Designing a minibinder against Hcp from Elioraea

The target was Hcp from Elioraea, a protein that forms the tube of the bacterial type VI secretion system. The binding site combined a largely nonpolar stretch of strands with the amino terminus and neighboring loops.

Target sequence, possibly a single domain: MYPFYVRIVGARQGAFPGEAPSPHEGKLVGLAFELSSSVPDGSRGRAAARAVAGPVRFTRAWGAASPFLLAALATGETLTEVTFEFVRTTEEGIEAILQRVRLHGARVVGLRRVIGLDAQPASLLPLPPLEEVTLSCSGLDLEHVPTATTAMIGTGAAARRPGTRRGAAAPARPLRRR

Starting binder, 68 residues in length: SDEERKAEIRREAERIAAEAREELGVPPSPESPFDFPLRQIREAGSLRDAQNARTNLAGMIYLMRRRQ

The two are predicted to dock like this:
Amino acid sequence: MYPFYVRIVGARQGAFPGEAPSPHEGKLVGLAFELSSSVPDGSRGRAAARAVAGPVRFTRAWGAASPFLLAALATGETLTEVTFEFVRTTEEGIEAILQRVRLHGARVVGLRRVIGLDAQPASLLPLPPLEEVTLSCSGLDLEHVPTATTAMIGTGAAARRPGTRRGAAAPARPLRRR
Amino acid sequence: SDEERKAEIRREAERIAAEAREELGVPPSPESPFDFPLRQIREAGSLRDAQNARTNLAGMIYLMRRRQ
Repeated sequence: MYPFYVRIVGARQGAFPGEAPSPHEGKLVGLAFELSSSVPDGSRGRAAARAVAGPVRFTRAWGAASPFLLAALATGETLTEVTFEFVRTTEEGIEAILQRVRLHGARVVGLRRVIGLDAQPASLLPLPPLEEVTLSCSGLDLEHVPTATTAMIGTGAAARRPGTRRGAAAPARPLRRR
Repeated sequence: SDEERKAEIRREAERIAAEAREELGVPPSPESPFDFPLRQIREAGSLRDAQNARTNLAGMIYLMRRRQ
């Protein structure tokens, strides 16, 4: 829906280079985001299985991180940080983080590159190359920053319960890197 | 000059977004997916940032068309 920022750090390649403007230097810009979570049908009233983190998909324009994403896919590189930040600009011109999603145990498991020629009306410039990035993860954190509410889910999730407040961090991350 | 090129990108982006809004039935809104990249173009400090934001606008329009 809205563009958003993604910080990606690989265990082998380090921080992936991004195209985001100041104050978000080093972050990728995402254009589409999809996350699903479900409770497996086999959970039946005992030590019930918890929701599993489904794959995460996001779409971006090709950029400096594209070779890093391909290398991470090819090698099975563990991503030590994957943080999505969904932001809005306030009336004062300050970006405020509305939601944050952090992935744990993340890996790139798919890349699909798309050039959508059928999507252009005659008045638009040629569509830039896009890539759809598919990430697996063992768990994730979701934070609604304005209300300071949090949840965590993971694979084999009997270890954690939804609704647990997470982190010592403030509900909002101020944009102090101006 | 870079400022002239940024101004051209702003005008182009506003035209493209207006045409896409009409095609897709999306009214202008601070909360619309077009307004974020348009604001980034308007507020870009460098030509590169304006070009990147224009690229992201084009990508958003493509993705929204696919949802119809």

All structures and binding effects described here came from computational prediction, and none was measured. Each mutant was made from the best design so far, called the incumbent, and compared with it.

The M60W replacement left predicted binding essentially unchanged. Met60, in the binder's third helix, had rested against Met1, Pro3 and Leu31 of the target. Tryptophan kept these partners and added the target's Tyr2, but elsewhere the salt bridge from binder Glu31 to target Arg88 disappeared. Gains and losses apparently balanced, and methionine stayed.

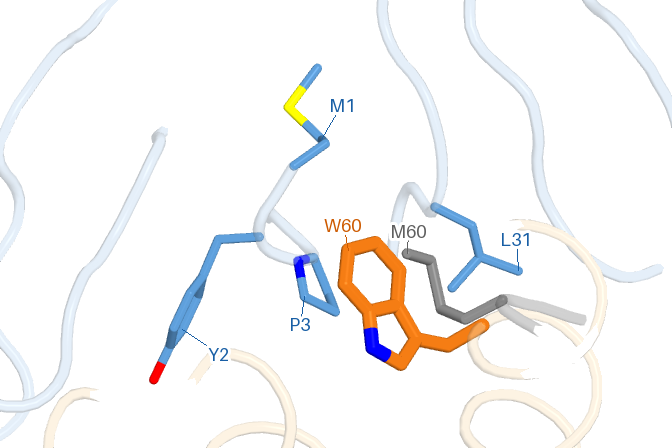
M60W beside target Met1, Tyr2, Pro3 and Leu31, with the old side chain in gray, the new one in orange and target residues in blue. Throughout, dashed lines are the polar contacts of just the one model drawn; the discussion ignores those that don't recur across predictions.

With N56G, predicted affinity fell. Asn56, also in the third helix, had lain against the target's Val29 and Leu31, whereas the mutant could not be placed reliably on the target. Glycine offers no side chain to cover that surface and tends to destabilize helices, and either effect could have contributed. Asparagine was retained.

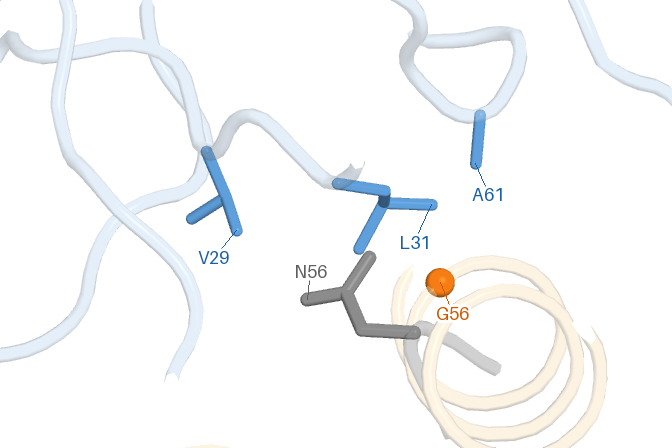
N56G with target Val29, Leu31 and Ala61.

The double mutant E31Q+Y62W was predicted to bind about as well as the incumbent. Glu31, in a binder loop, had formed the salt bridge to target Arg88 and a backbone hydrogen bond to target Tyr2. Neutral glutamine only grazed the target. In the third helix, tryptophan preserved Tyr62's contacts with target Leu127 and Leu130 and also reached Gln120. The replacements may have offset each other, and neither was kept.

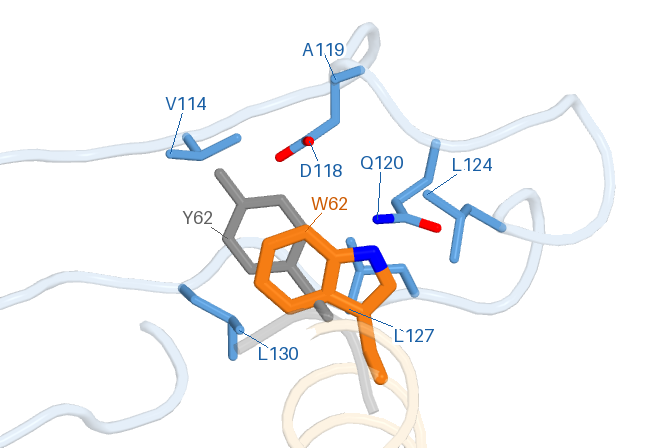
Y62W among target residues including Gln120, Leu127 and Leu130.

I16V made no appreciable difference to predicted binding. Ile16, in the first helix, had touched the target's Leu124, and the smaller valine touched both Leu124 and Leu125. Either branched side chain seemed adequate against this nonpolar loop, so the incumbent stood.

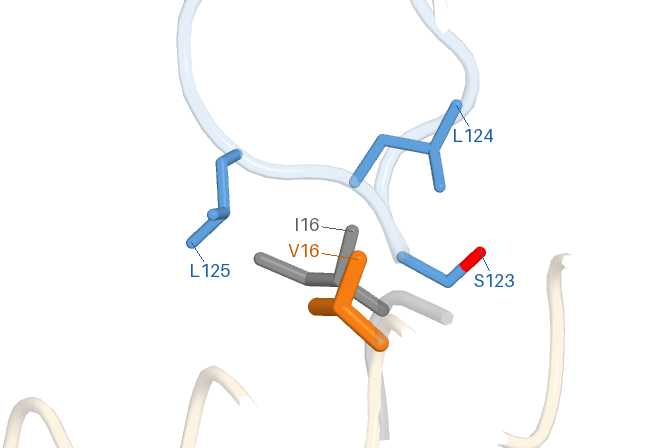
I16V next to target Ser123, Leu124 and Leu125.

E31M+G59F was expected to be a weaker binder and was discarded. No dependable bound arrangement emerged. Methionine removed the charge that had paired with target Arg88, while phenylalanine introduced a ring into the third helix where Gly59 had lightly brushed target Leu31, Leu127 and Leu130. Crowding was plausible, but the two effects could not be separated.

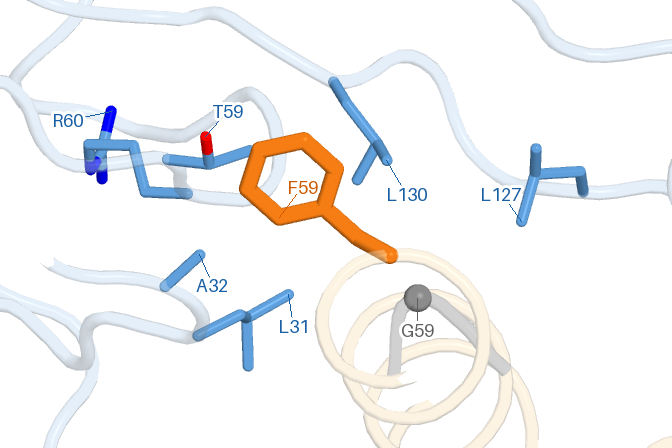
G59F, overlaid on the earlier design's pose, with target residues including Leu31, Thr59, Leu127 and Leu130.

Predicted binding was reduced by S32R+Y62W. The binder's loop residue Ser32 had made only glancing contact with target Tyr2, and Tyr62 had rested on target Leu127 and Leu130. The mutant's position on the target was uncertain. Since Trp62 had been tolerated alongside Gln31, the long, charged arginine was the likelier cause, although it was not tested alone. Both replacements were dropped.

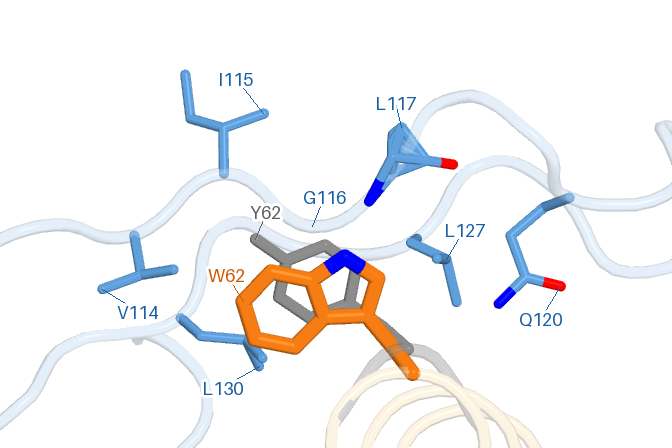
Y62W near target residues including Val114, Gln120, Leu127 and Leu130.

With E31N, predicted affinity rose sharply. Asparagine gave up glutamate's salt bridge and the backbone bond to target Tyr2, but it stayed against target Arg88, contacted Thr89 and formed a hydrogen bond to the Thr89 backbone. Elsewhere, binder Phe36 reached target Val29 and binder Arg67 reached target Met1. The short amide probably suited the backbone at this strand's edge, where the longer glutamine had found little purchase. This mutant became the incumbent.

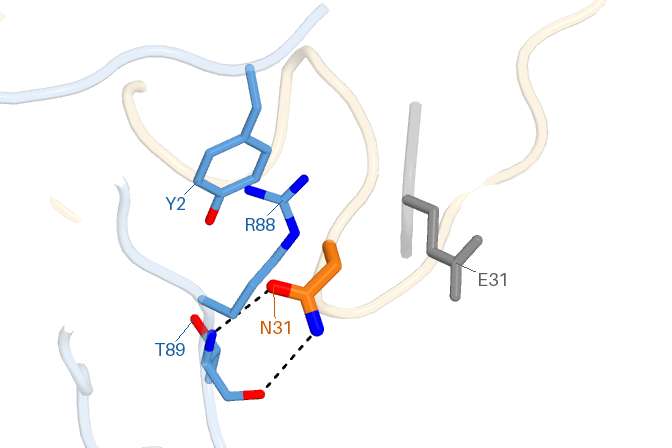
E31N with target Tyr2, Arg88 and Thr89.

The R39S mutant was predicted to bind more weakly. In the new incumbent, Arg39 of the second helix formed a salt bridge with target Glu95. Serine made no persistent contact, and binder Phe36 also lost touch with target Val29. The position seemed to need a long polar side chain to span the gap, and arginine remained.

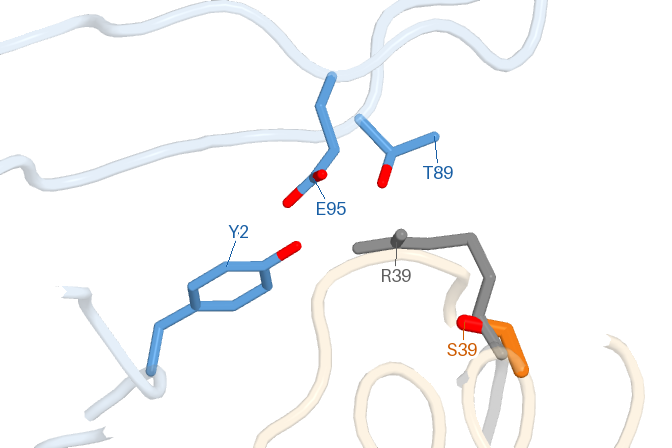
R39S with target Tyr2, Thr89 and Glu95.

F36H+Y62W also lowered predicted affinity. Phe36, in the second helix, had been nestled among the target's Tyr2, Pro3, Tyr5, Val29 and Val87, of which histidine retained only Pro3. Trp62 kept target Leu127 and Leu130 and exchanged Ala119 for Val114 and Gly116. The smaller, more polar ring at position 36 offered the readier explanation, though the pairing left this unproven. The incumbent was kept.

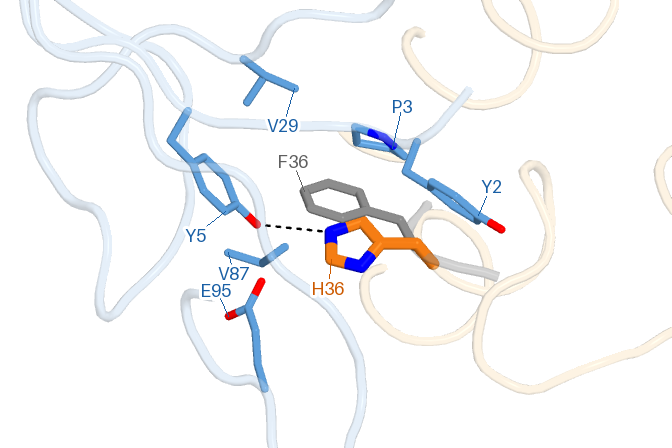
F36H with target residues including Tyr2, Pro3, Tyr5, Val29 and Val87.

P30S+R65P was expected to be a far weaker binder and was set aside. The binder's Pro30 had only skimmed target Tyr2 and Thr89, and its Arg65 had scarcely met target Ser123, yet the mutant yielded no credible placement. Such faint contacts did not explain the result. Removing proline may have loosened the loop, and introducing it into the third helix may have broken backbone hydrogen bonding.

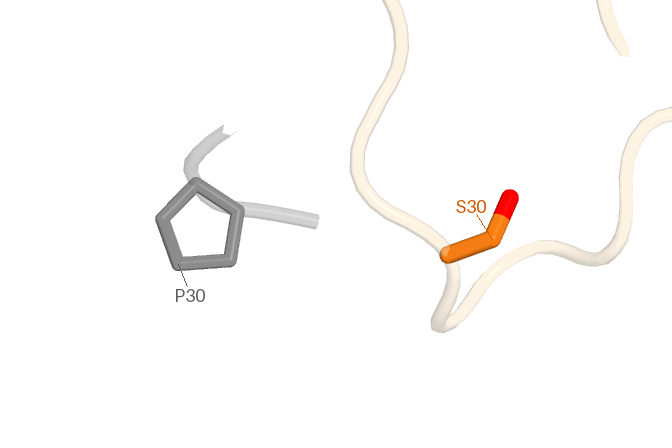
P30S, overlaid on the earlier design's pose, with no target residue near enough to be drawn.

Predicted binding was greatly improved by P37F+A58L. Pro37, in the second helix, had hardly reached target Pro3, whereas phenylalanine settled against Pro3, Val29 and Leu31. In the third helix, Ala58 had lacked a steady partner, and leucine met target Pro128. Both replacements plausibly buried more nonpolar surface, and their separate shares were unknown. Although the salt bridge from binder Arg39 to target Glu95 was lost, the double mutant became the incumbent.

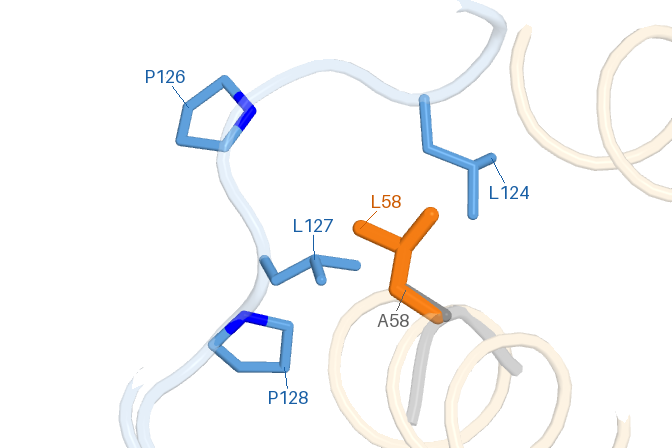
A58L beside target Leu124, Pro126, Leu127 and Pro128.

F37Y caused predicted affinity to fall steeply. Tyrosine held on to target Pro3 but lost Val29 and Leu31, and the hydrogen bond from binder Asn31 to the target's Thr89 backbone also vanished. The added hydroxyl was presumably hard to accommodate on this nonpolar patch and may have shifted the binder. Phenylalanine stayed.

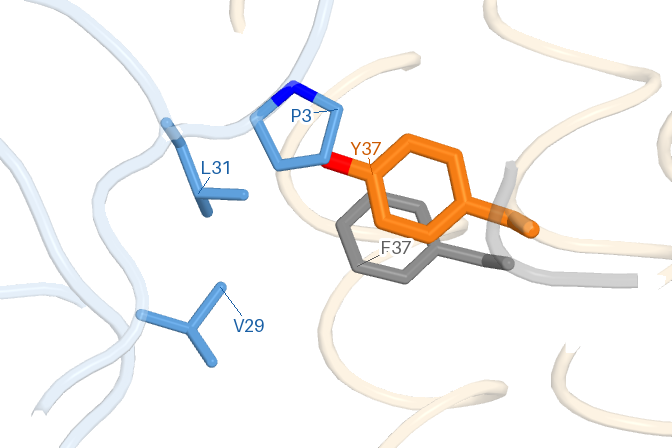
F37Y with target Pro3, Val29 and Leu31.

F37M was predicted to bind more weakly, though the drop was smaller than with tyrosine. Methionine likewise kept only target Pro3, and the same Asn31 hydrogen bond was lost. Nonpolar character alone therefore seemed insufficient, suggesting that the patch suited a flat, rigid ring without a polar tip. This replacement was also declined.

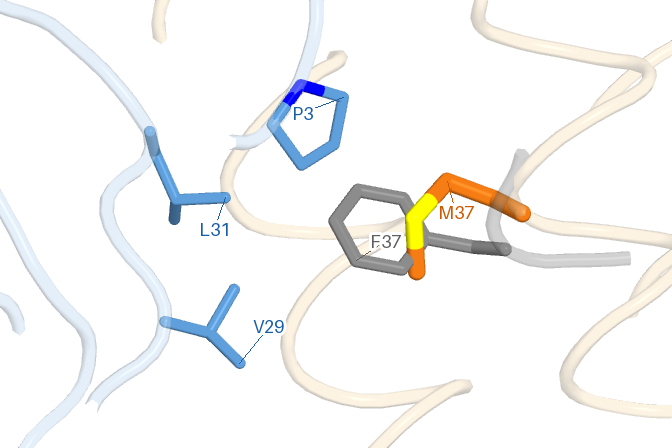
F37M with target Pro3, Val29 and Leu31.

For M64Y, predicted binding was about the same. Met64, in the third helix, had made marginal contact with target Met1. Tyrosine lay against that residue and formed a hydrogen bond to its backbone. The added contacts brought no evident benefit, perhaps because a chain terminus is mobile and exposed to water, and the incumbent stood.

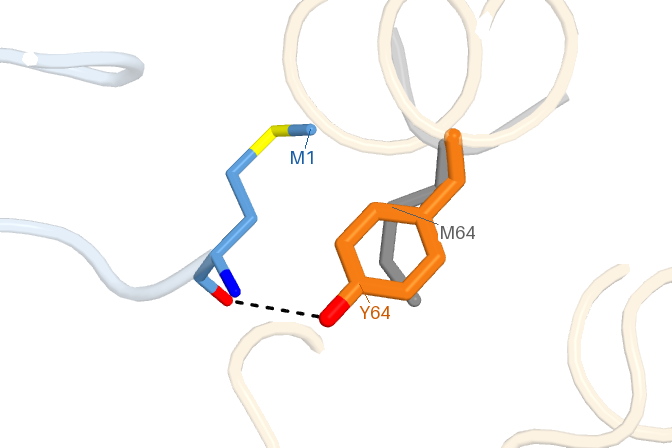
M64Y next to target Met1.

The F36R mutant was expected to be a much weaker binder. Phe36 had covered target Tyr2, Pro3 and Tyr5. Arginine kept Pro3 and gained a hydrogen bond to target Thr89 and a salt bridge to Glu95, but abandoned both tyrosines. As the histidine mutant had hinted, polar groups seemed a poor substitute for nonpolar ring contacts here. Phenylalanine was retained.

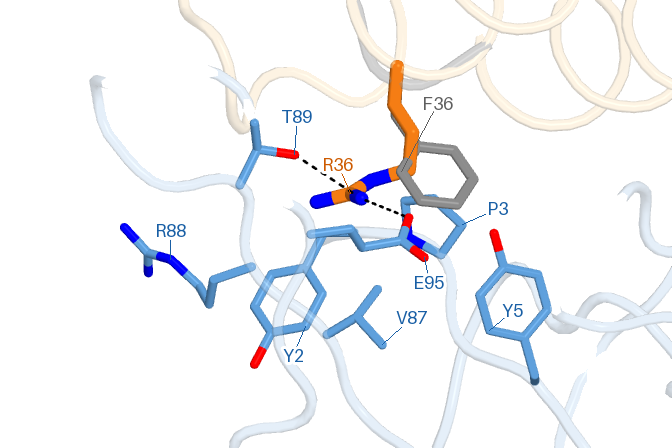
F36R with target residues including Tyr2, Pro3, Tyr5, Thr89 and Glu95.

The best design overall carried E31N+P37F+A58L. It was predicted to bind far more tightly than the starting design, and its interface was modelled with confidence.

Final sequence: SDEERKAEIRREAERIAAEAREELGVPPSPNSPFDFFLRQIREAGSLRDAQNARTNLLGMIYLMRRRQ

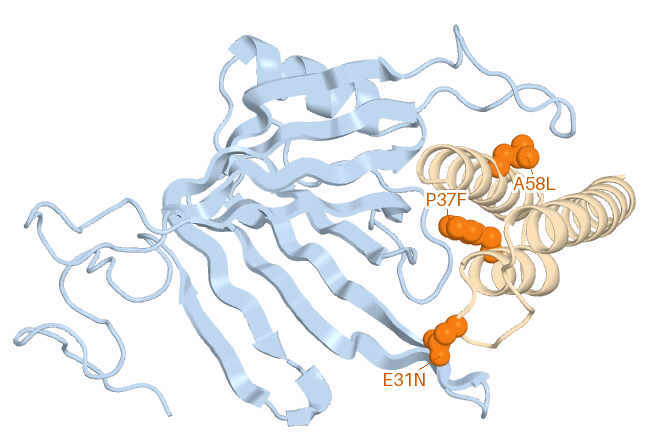
The final complex, with the target in pale blue, the binder in pale orange and the side chains that differ from the start as orange spheres.

The predictions favored a nonpolar core built on binder Phe36 and Phe37, covering target Tyr2, Pro3, Tyr5, Val29 and Leu31. The binder's third helix extended this surface, with Asn56 and Met60 at target Leu31, Leu58 at Pro128, and Tyr62 and Leu63 at Leu130. At the rim, the predictions preferred a short amide at binder position 31 and a long arginine at 39, both hydrogen bonded to target Thr89 in the final model.

They disfavored polar side chains at binder position 36, tyrosine or methionine at 37, and truncation at 39 or 56. Phenylalanine at 59, arginine at 32, serine at 30 and proline at 65 were suspect, though each appeared only in a pair. Larger rings at 60 or 64 offered no predicted gain, and close fit to the nonpolar patch appeared to matter more than any particular salt bridge.